# Shaping a minibinder for an archaeal RNA 2',3'-cyclic phosphodiesterase

The target is an RNA 2',3'-cyclic phosphodiesterase from Archaea: MRLFVAVDLPENAKGYCQDLQMHISHGKFSLAKGFHITLKFLGEVDEDKSCKIVDRLKKITAQKFEATTGRIGFFPNESHARVVWIASGPESRYEALHLDVENCLRGMFPKDDFVPHITLARVKFIDDKEMFRSSLEKAELRSIAFPVDRIFLKQSNLTPDGPEYRDLAEFALQ

The starting design is a 75-residue minibinder: MKLTKEQREELLKLFKELRKIAKENASSPEYLAAAMKIFELADEFGNPDDEEIDLGMEEIYEMLEENIGHFIRRR

Computed backbone of the complex, before any changes:
Amino acid sequence: MRLFVAVDLPENAKGYCQDLQMHISHGKFSLAKGFHITLKFLGEVDEDKSCKIVDRLKKITAQKFEATTGRIGFFPNESHARVVWIASGPESRYEALHLDVENCLRGMFPKDDFVPHITLARVKFIDDKEMFRSSLEKAELRSIAFPVDRIFLKQSNLTPDGPEYRDLAEFALQ
Amino acid sequence: MKLTKEQREELLKLFKELRKIAKENASSPEYLAAAMKIFELADEFGNPDDEEIDLGMEEIYEMLEENIGHFIRRR
């Protein structure tokens, strides 16, 4: 099972992400069907290890906080975009949450770097880079507030049309 | 668009090489360079609809997103 730990977006933030997706055009894209912030990717995990992960994450003591949506980003860069995403802040609160997740899972997985982001689309190809950029520039960027009050252990199943996700467990923050 | 047999075999070979790199270090500059080469070659072949190639591309996207913080922070 390919597992990861994430924060889900509530309906108001999902609606905003879907509105932004309408400006991703002039190419072929795999649009994200669900929206989340990945806190830590765990990779391939068997069922015994997944049970240990659940037991460890029950010990989460991170405090809940209010998040906001931010700027549009591109990976690896705008000229060669393969992922279109939006930022979410405050970065310091997300970093603290990420570190708490890593502490719960200490000794089970390597530490990694973390940047909070919400994937909107994966780029298959872009037909017209200038039109792709100008369409996105027309999008009205908003700072949508939403609560970060729980985390999920999720399974990712890759398909030719994109990943499918399944929630395995949920953990409330304090 | 359809891949020729030769084009398909070339892409699948590159995915195998990429997976070898990922086993050692998926956050490496070598992984990113190899992944971008696969994207470039798929563009050269006309971005065909092929389920096995599309699945391999989704694997690349997942690995890039897993390590996006690492690639960004290294700068």

The site lies largely on the target's strands and neighboring loops, mixing hydrophobic residues such as F41, F75 and L158 with basic ones such as R2, R82 and R122. The binder meets it mainly through helix 3, joined by helix 2 and loop residues. All structures and binding outcomes here are computed, not measured. Each mutant is built on, and compared with, the current lead, the best design so far.

## The middle of helix 3

Binder L64 rests against target F75. What happens when L64K puts a lysine there? Predicted binding is sharply reduced, and the starting design remains the lead. The mutant has no reliable docked arrangement, so its contacts cannot be read. A likely cause is the cost of burying a charge against an aromatic ring.

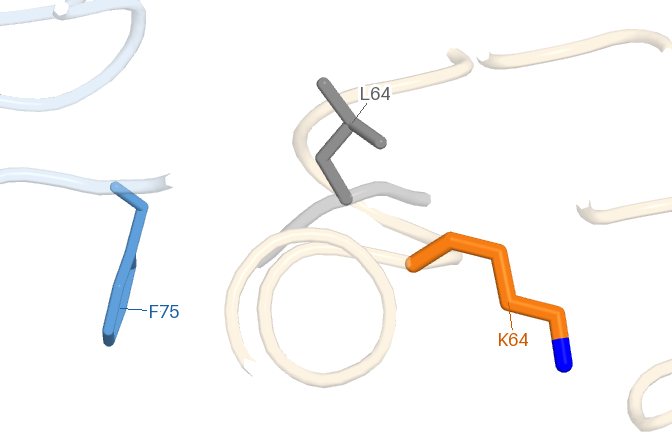
Close-up of L64K beside target F75, with the old side chain gray, the new one orange and target residues blue. Throughout, dashed lines are the polar contacts of just the one model drawn; a bond that most other predictions lack is treated as absent in the text.

Binder E66 forms a salt bridge with target R2 and touches target F41. How does E66F fare? It improves predicted binding and becomes the current lead. The salt bridge is gone, but the ring nestles against target F4, T38 and F41, and binder M63 now reaches F41 too. Covering this largely nonpolar patch is probably worth more than the charge pair.

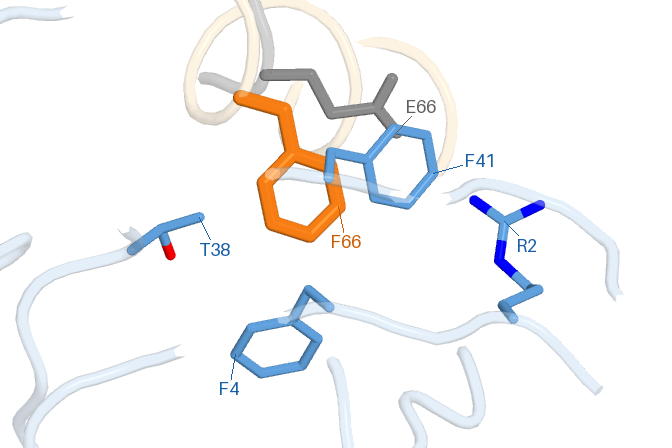
Close-up of E66F with target R2, F4, T38 and F41.

Binder E65 touches target V83, hydrogen-bonds to T119, pairs with R122 and bonds through its own backbone to H117. Binder F71 leans on target F75. What comes of E65D+F71Y? Predicted binding is essentially unchanged, so neither substitution is kept. D65 loses the salt bridge but hydrogen-bonds to target H117 and T119, while Y71 still meets F75. Both keep their chemical character, which may explain the tolerance, though opposing effects could also cancel.

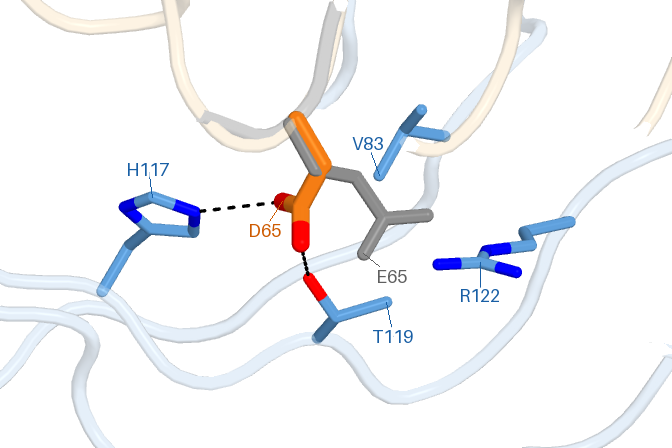
Close-up of E65D with target V83, H117, T119 and R122.

## The connecting loop and helix 2

In the loop before helix 3, binder N47 lies against target F125. What does an aromatic ring, N47F, do here? The lead stays, as predicted binding is about the same. F47 touches target K124 as well as F125, but the salt bridge from binder D49 to target K28 disappears, possibly offsetting any gain.

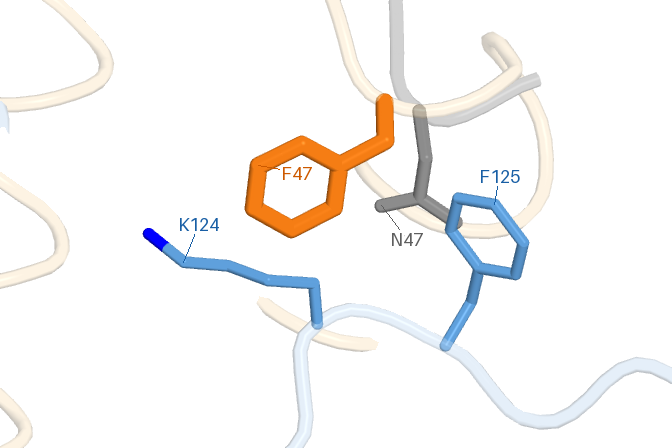
Close-up of N47F with target K124 and F125.

On helix 2, binder M36 contacts target P76, while binder F45 has no lasting contact with the target. How does M36D+F45Y compare? This mutant is set aside, with predicted binding greatly reduced. D36 only grazes target H80, and Y45 remains out of contact. Binder L32, E58 and M63 also lose their contacts with target F75, K124 and F41, respectively. Replacing a nonpolar contact with a short, charged group is a plausible cause, but F45Y could contribute by disturbing the binder's own fold.

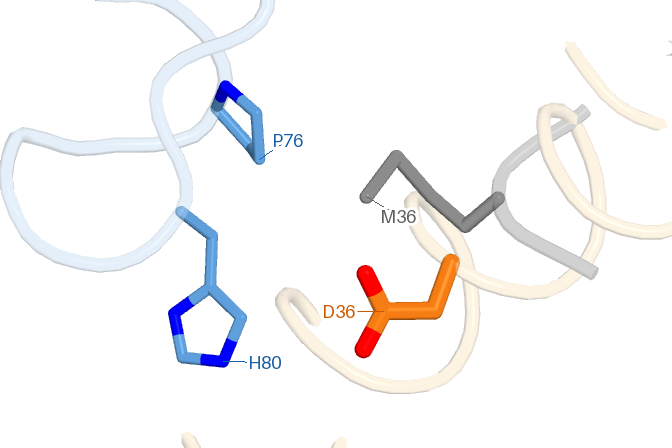
Close-up of M36D with target P76 and H80.

## Along helix 3 and the loop before it

Binder L64, again, sits against target F75. What if L64F places a second ring there? Predicted binding is reduced, and leucine stays. F64 still touches F75. The binder's D49 salt bridge is lost, but that also happens with N47F at no evident cost, so the contacts offer little explanation. Together with L64K, this suggests that the position needs the right shape as well as nonpolar character.

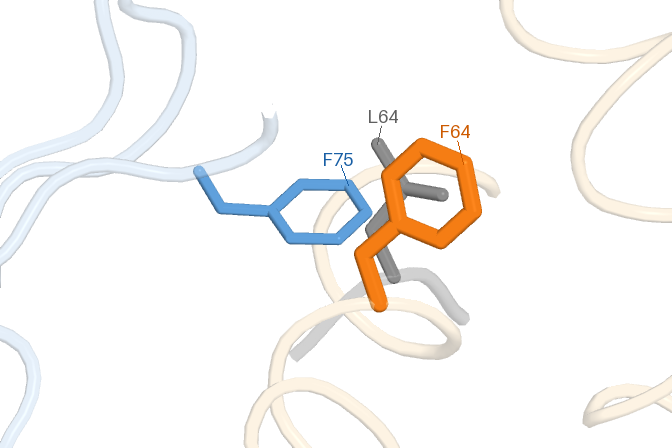
Close-up of L64F with target F75.

Binder E59 lies alongside target L158. What follows from trimming it with E59A? The substitution leaves predicted binding effectively unchanged and is not kept. A59 hardly reaches L158, so the glutamate's contact probably contributes little.

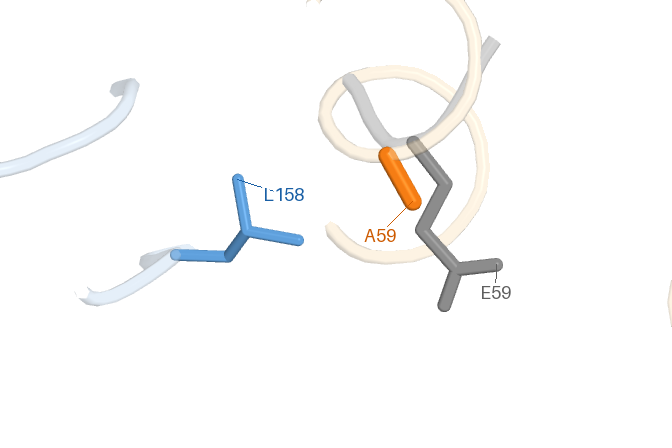
Close-up of E59A with target L158.

Back in the loop, binder N47 still contacts target F125. How does the aliphatic alternative, N47L, do? Predicted binding holds steady, and so does the lead. L47 touches target K28 and F125, and binder D49 again loses its pairing with K28. With asparagine, phenylalanine and leucine performing alike, extra hydrophobicity seems to bring no net benefit here.

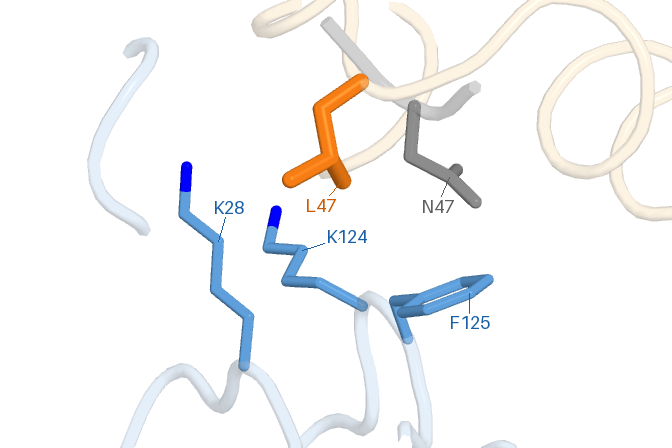
Close-up of N47L with target K28, K124 and F125.

The side chain of binder E65 engages target V83, T119 and R122. What is the effect of removing it with E65G? The result is reduced predicted binding, so glutamate is retained. At this position only the backbone hydrogen bond to target H117 survives. Since the aspartate mutant does without the R122 salt bridge, the likelier costs are the missing hydrogen bond to T119 and glycine's tendency to loosen a helix.

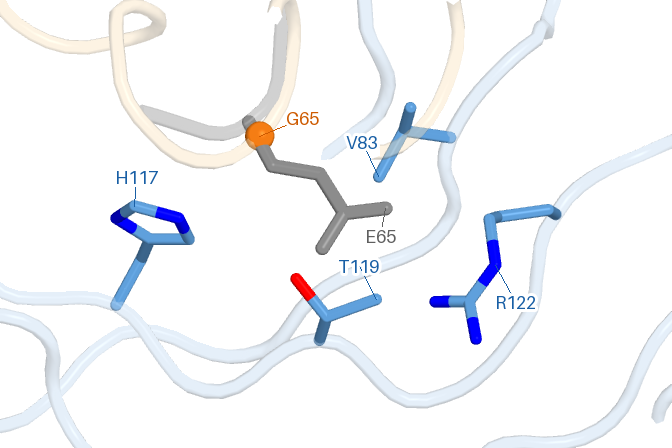
Close-up of E65G with target V83, H117, T119 and R122.

Binder I68 touches target F75 and H117. Where does I68H leave the design? Predicted binding is much as before, and the lead is unaltered. H68 merely brushes F75, and binder L32, L64 and F71 lose contact with that ring. Meanwhile, binder M36 reaches target H80 and binder E62 reaches target F41. These may compensate, but the contacts do not clearly explain why so much rearrangement costs so little.

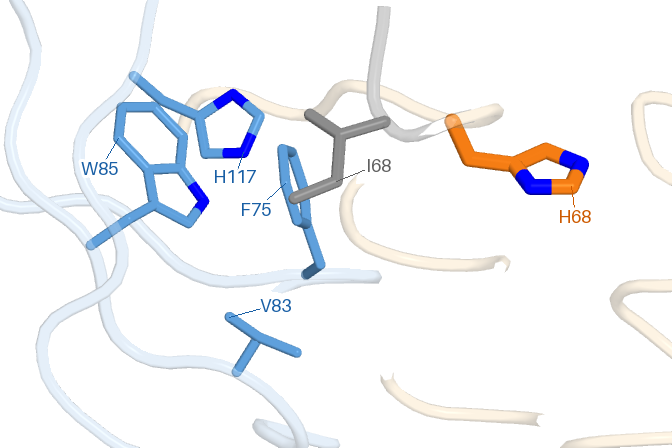
Close-up of I68H with target F75, V83, W85 and H117.

## Helix 2 at target R82

Binder F39 lies against target R82. What does the added hydroxyl of F39Y bring? It reduces predicted binding, and the substitution is dropped. Y39 keeps the contact and even adds a hydrogen bond to R82 from its own backbone, so lost contacts cannot account for the result. Perhaps the hydroxyl is poorly accommodated.

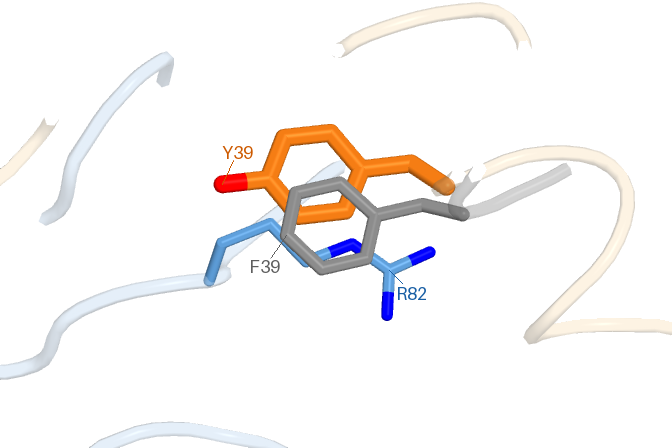
Close-up of F39Y with target R82.

And if F39A takes away the ring that meets target R82? Here too predicted binding is reduced, so phenylalanine stays. A39 still touches R82 but offers far less surface, and binder D49 loses its salt bridge. Aromatic faces pair well with arginine, and the two mutants suggest that this spot prefers a ring without a polar tip.

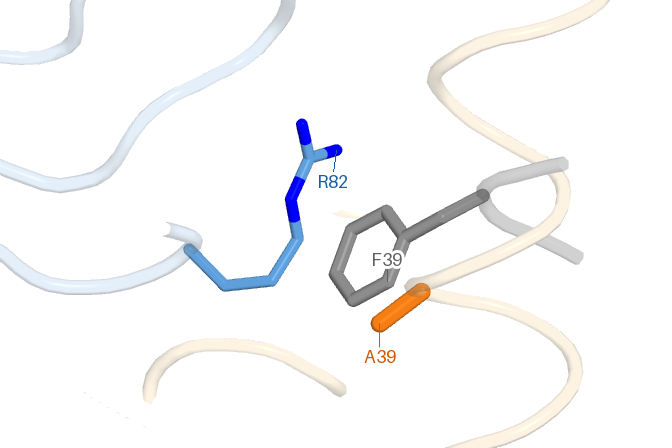
Close-up of F39A with target R82.

## Flanking contacts

Binder E58 forms a salt bridge with target K124 and touches G162. Binder Y61 contacts target R82, R122 and K124 and hydrogen-bonds to the backbone of V123. What is the result of E58Q+Y61F? Predicted binding is improved, making this mutant the current lead. Q58 trades the salt bridge for a hydrogen bond to target S30, while F61 gives up its hydrogen bond and sits against target R82, R122 and V123. Shedding a charge and a hydroxyl may lower the cost of stripping away water, but neither substitution can be credited alone.

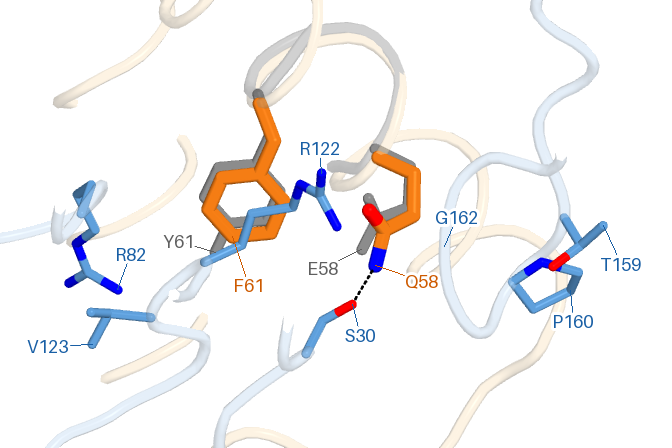
Close-up of E58Q+Y61F with target S30, R82, R122, V123, P160 and G162.

Binder L32 touches target F75. In the tail, binder R73 contacts target D113 and V115 and hydrogen-bonds to the backbone of F114. How does the design respond to L32A+R73M? With predicted binding strongly reduced, neither is carried forward. A32 and M73 both lack stable target contacts, and binder M36, E65 and I68 lose some of theirs. Alanine is probably too short to reach F75, and methionine lacks arginine's hydrogen-bond donors. Either loss, or both, could be responsible.

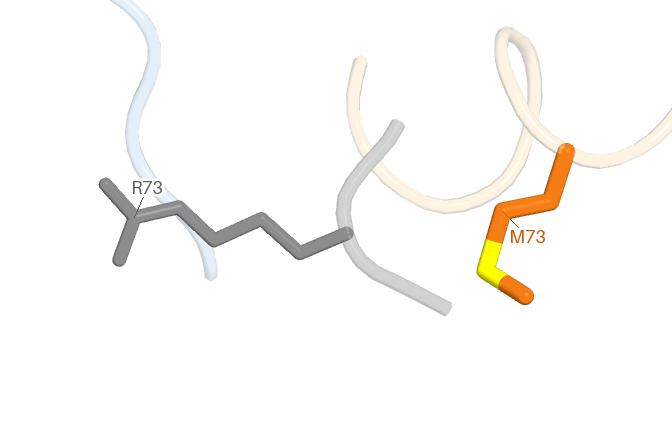
Close-up of R73M, with the earlier binder overlaid on the new pose and no target residue near enough to draw.

Binder H70 hydrogen-bonds to target D113 in the starting design, though that contact has lapsed in the current lead. What does H70N do beside this acidic loop? Improved predicted binding makes it the new lead. N70 sits against target D112 and hydrogen-bonds both to it and to the backbone of D113. The compact amide probably fits the loop's polar groups better than the histidine ring does.

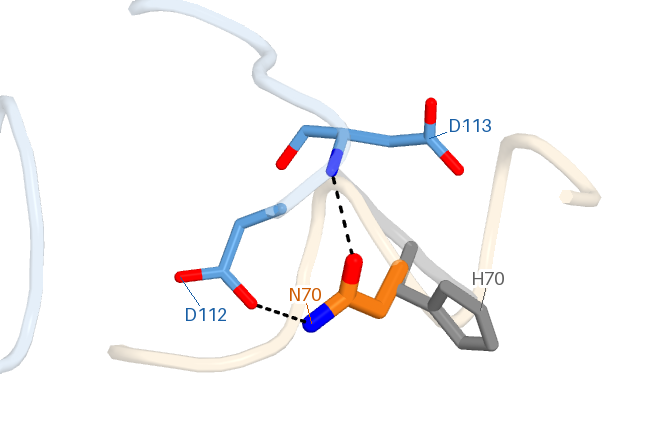
Close-up of H70N with target D112 and D113.

Binder Q58 hydrogen-bonds to target S30 and touches P160 and G162, while binder F66 covers target F4, T38 and F41. What happens with Q58M+F66E? Predicted binding is reduced, and the lead stands. M58 contacts target S30, K124, P160 and G162 without the hydrogen bond. E66 regains the salt bridge to target R2 but leaves F4 and T38. Given the earlier result for E66F alone, losing the ring is the likely cause, and the effect of Q58M remains unresolved.

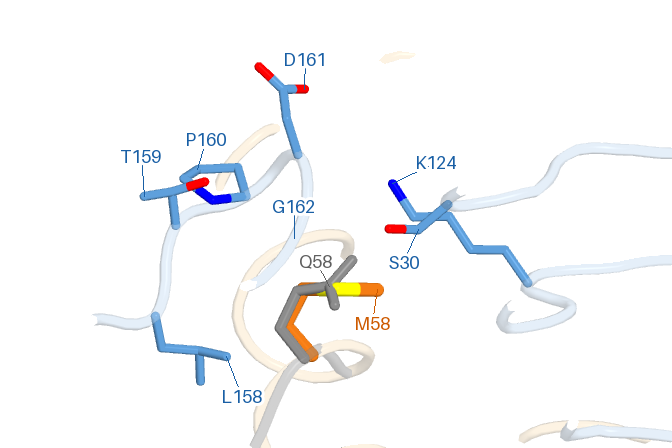
Close-up of Q58M with target S30, K124, L158, P160 and G162.

## What the target wants

The best design carries E58Q+Y61F+E66F+H70N. Its predicted binding is greatly improved over the start, and its interface is modelled with confidence.

Its sequence is: MKLTKEQREELLKLFKELRKIAKENASSPEYLAAAMKIFELADEFGNPDDEEIDLGMQEIFEMLEFNIGNFIRRR

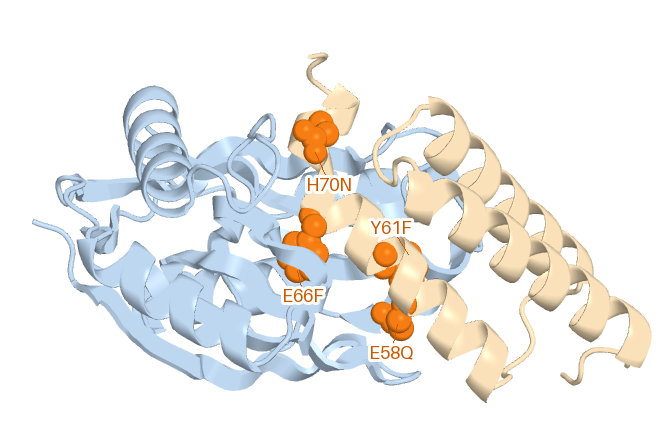
The whole final complex, with the target pale blue, the binder pale orange and the side chains that differ from the start as orange spheres.

The predictions favor phenylalanine at binder position 66 over target F4, T38 and F41, leucine at 64 beside target F75, and phenylalanine at 39 against target R82. They also favor well-placed polar groups: an acidic side chain at binder 65 bonding to target T119, and asparagine at 70 facing target D112 and D113. Binder Q58 and F61 are supported as a pair. Binder L32, M36 and R73 appear worth keeping, although each is tested only alongside another substitution. Binder positions 47, 59 and 68 tolerate the replacements tried.

The predictions argue against lysine or phenylalanine at binder 64, glycine at 65, and tyrosine or alanine at 39. They also caution against choosing a residue just for its salt bridge: at binder 66, nonpolar packing is expected to bind better than the charge pair it replaces.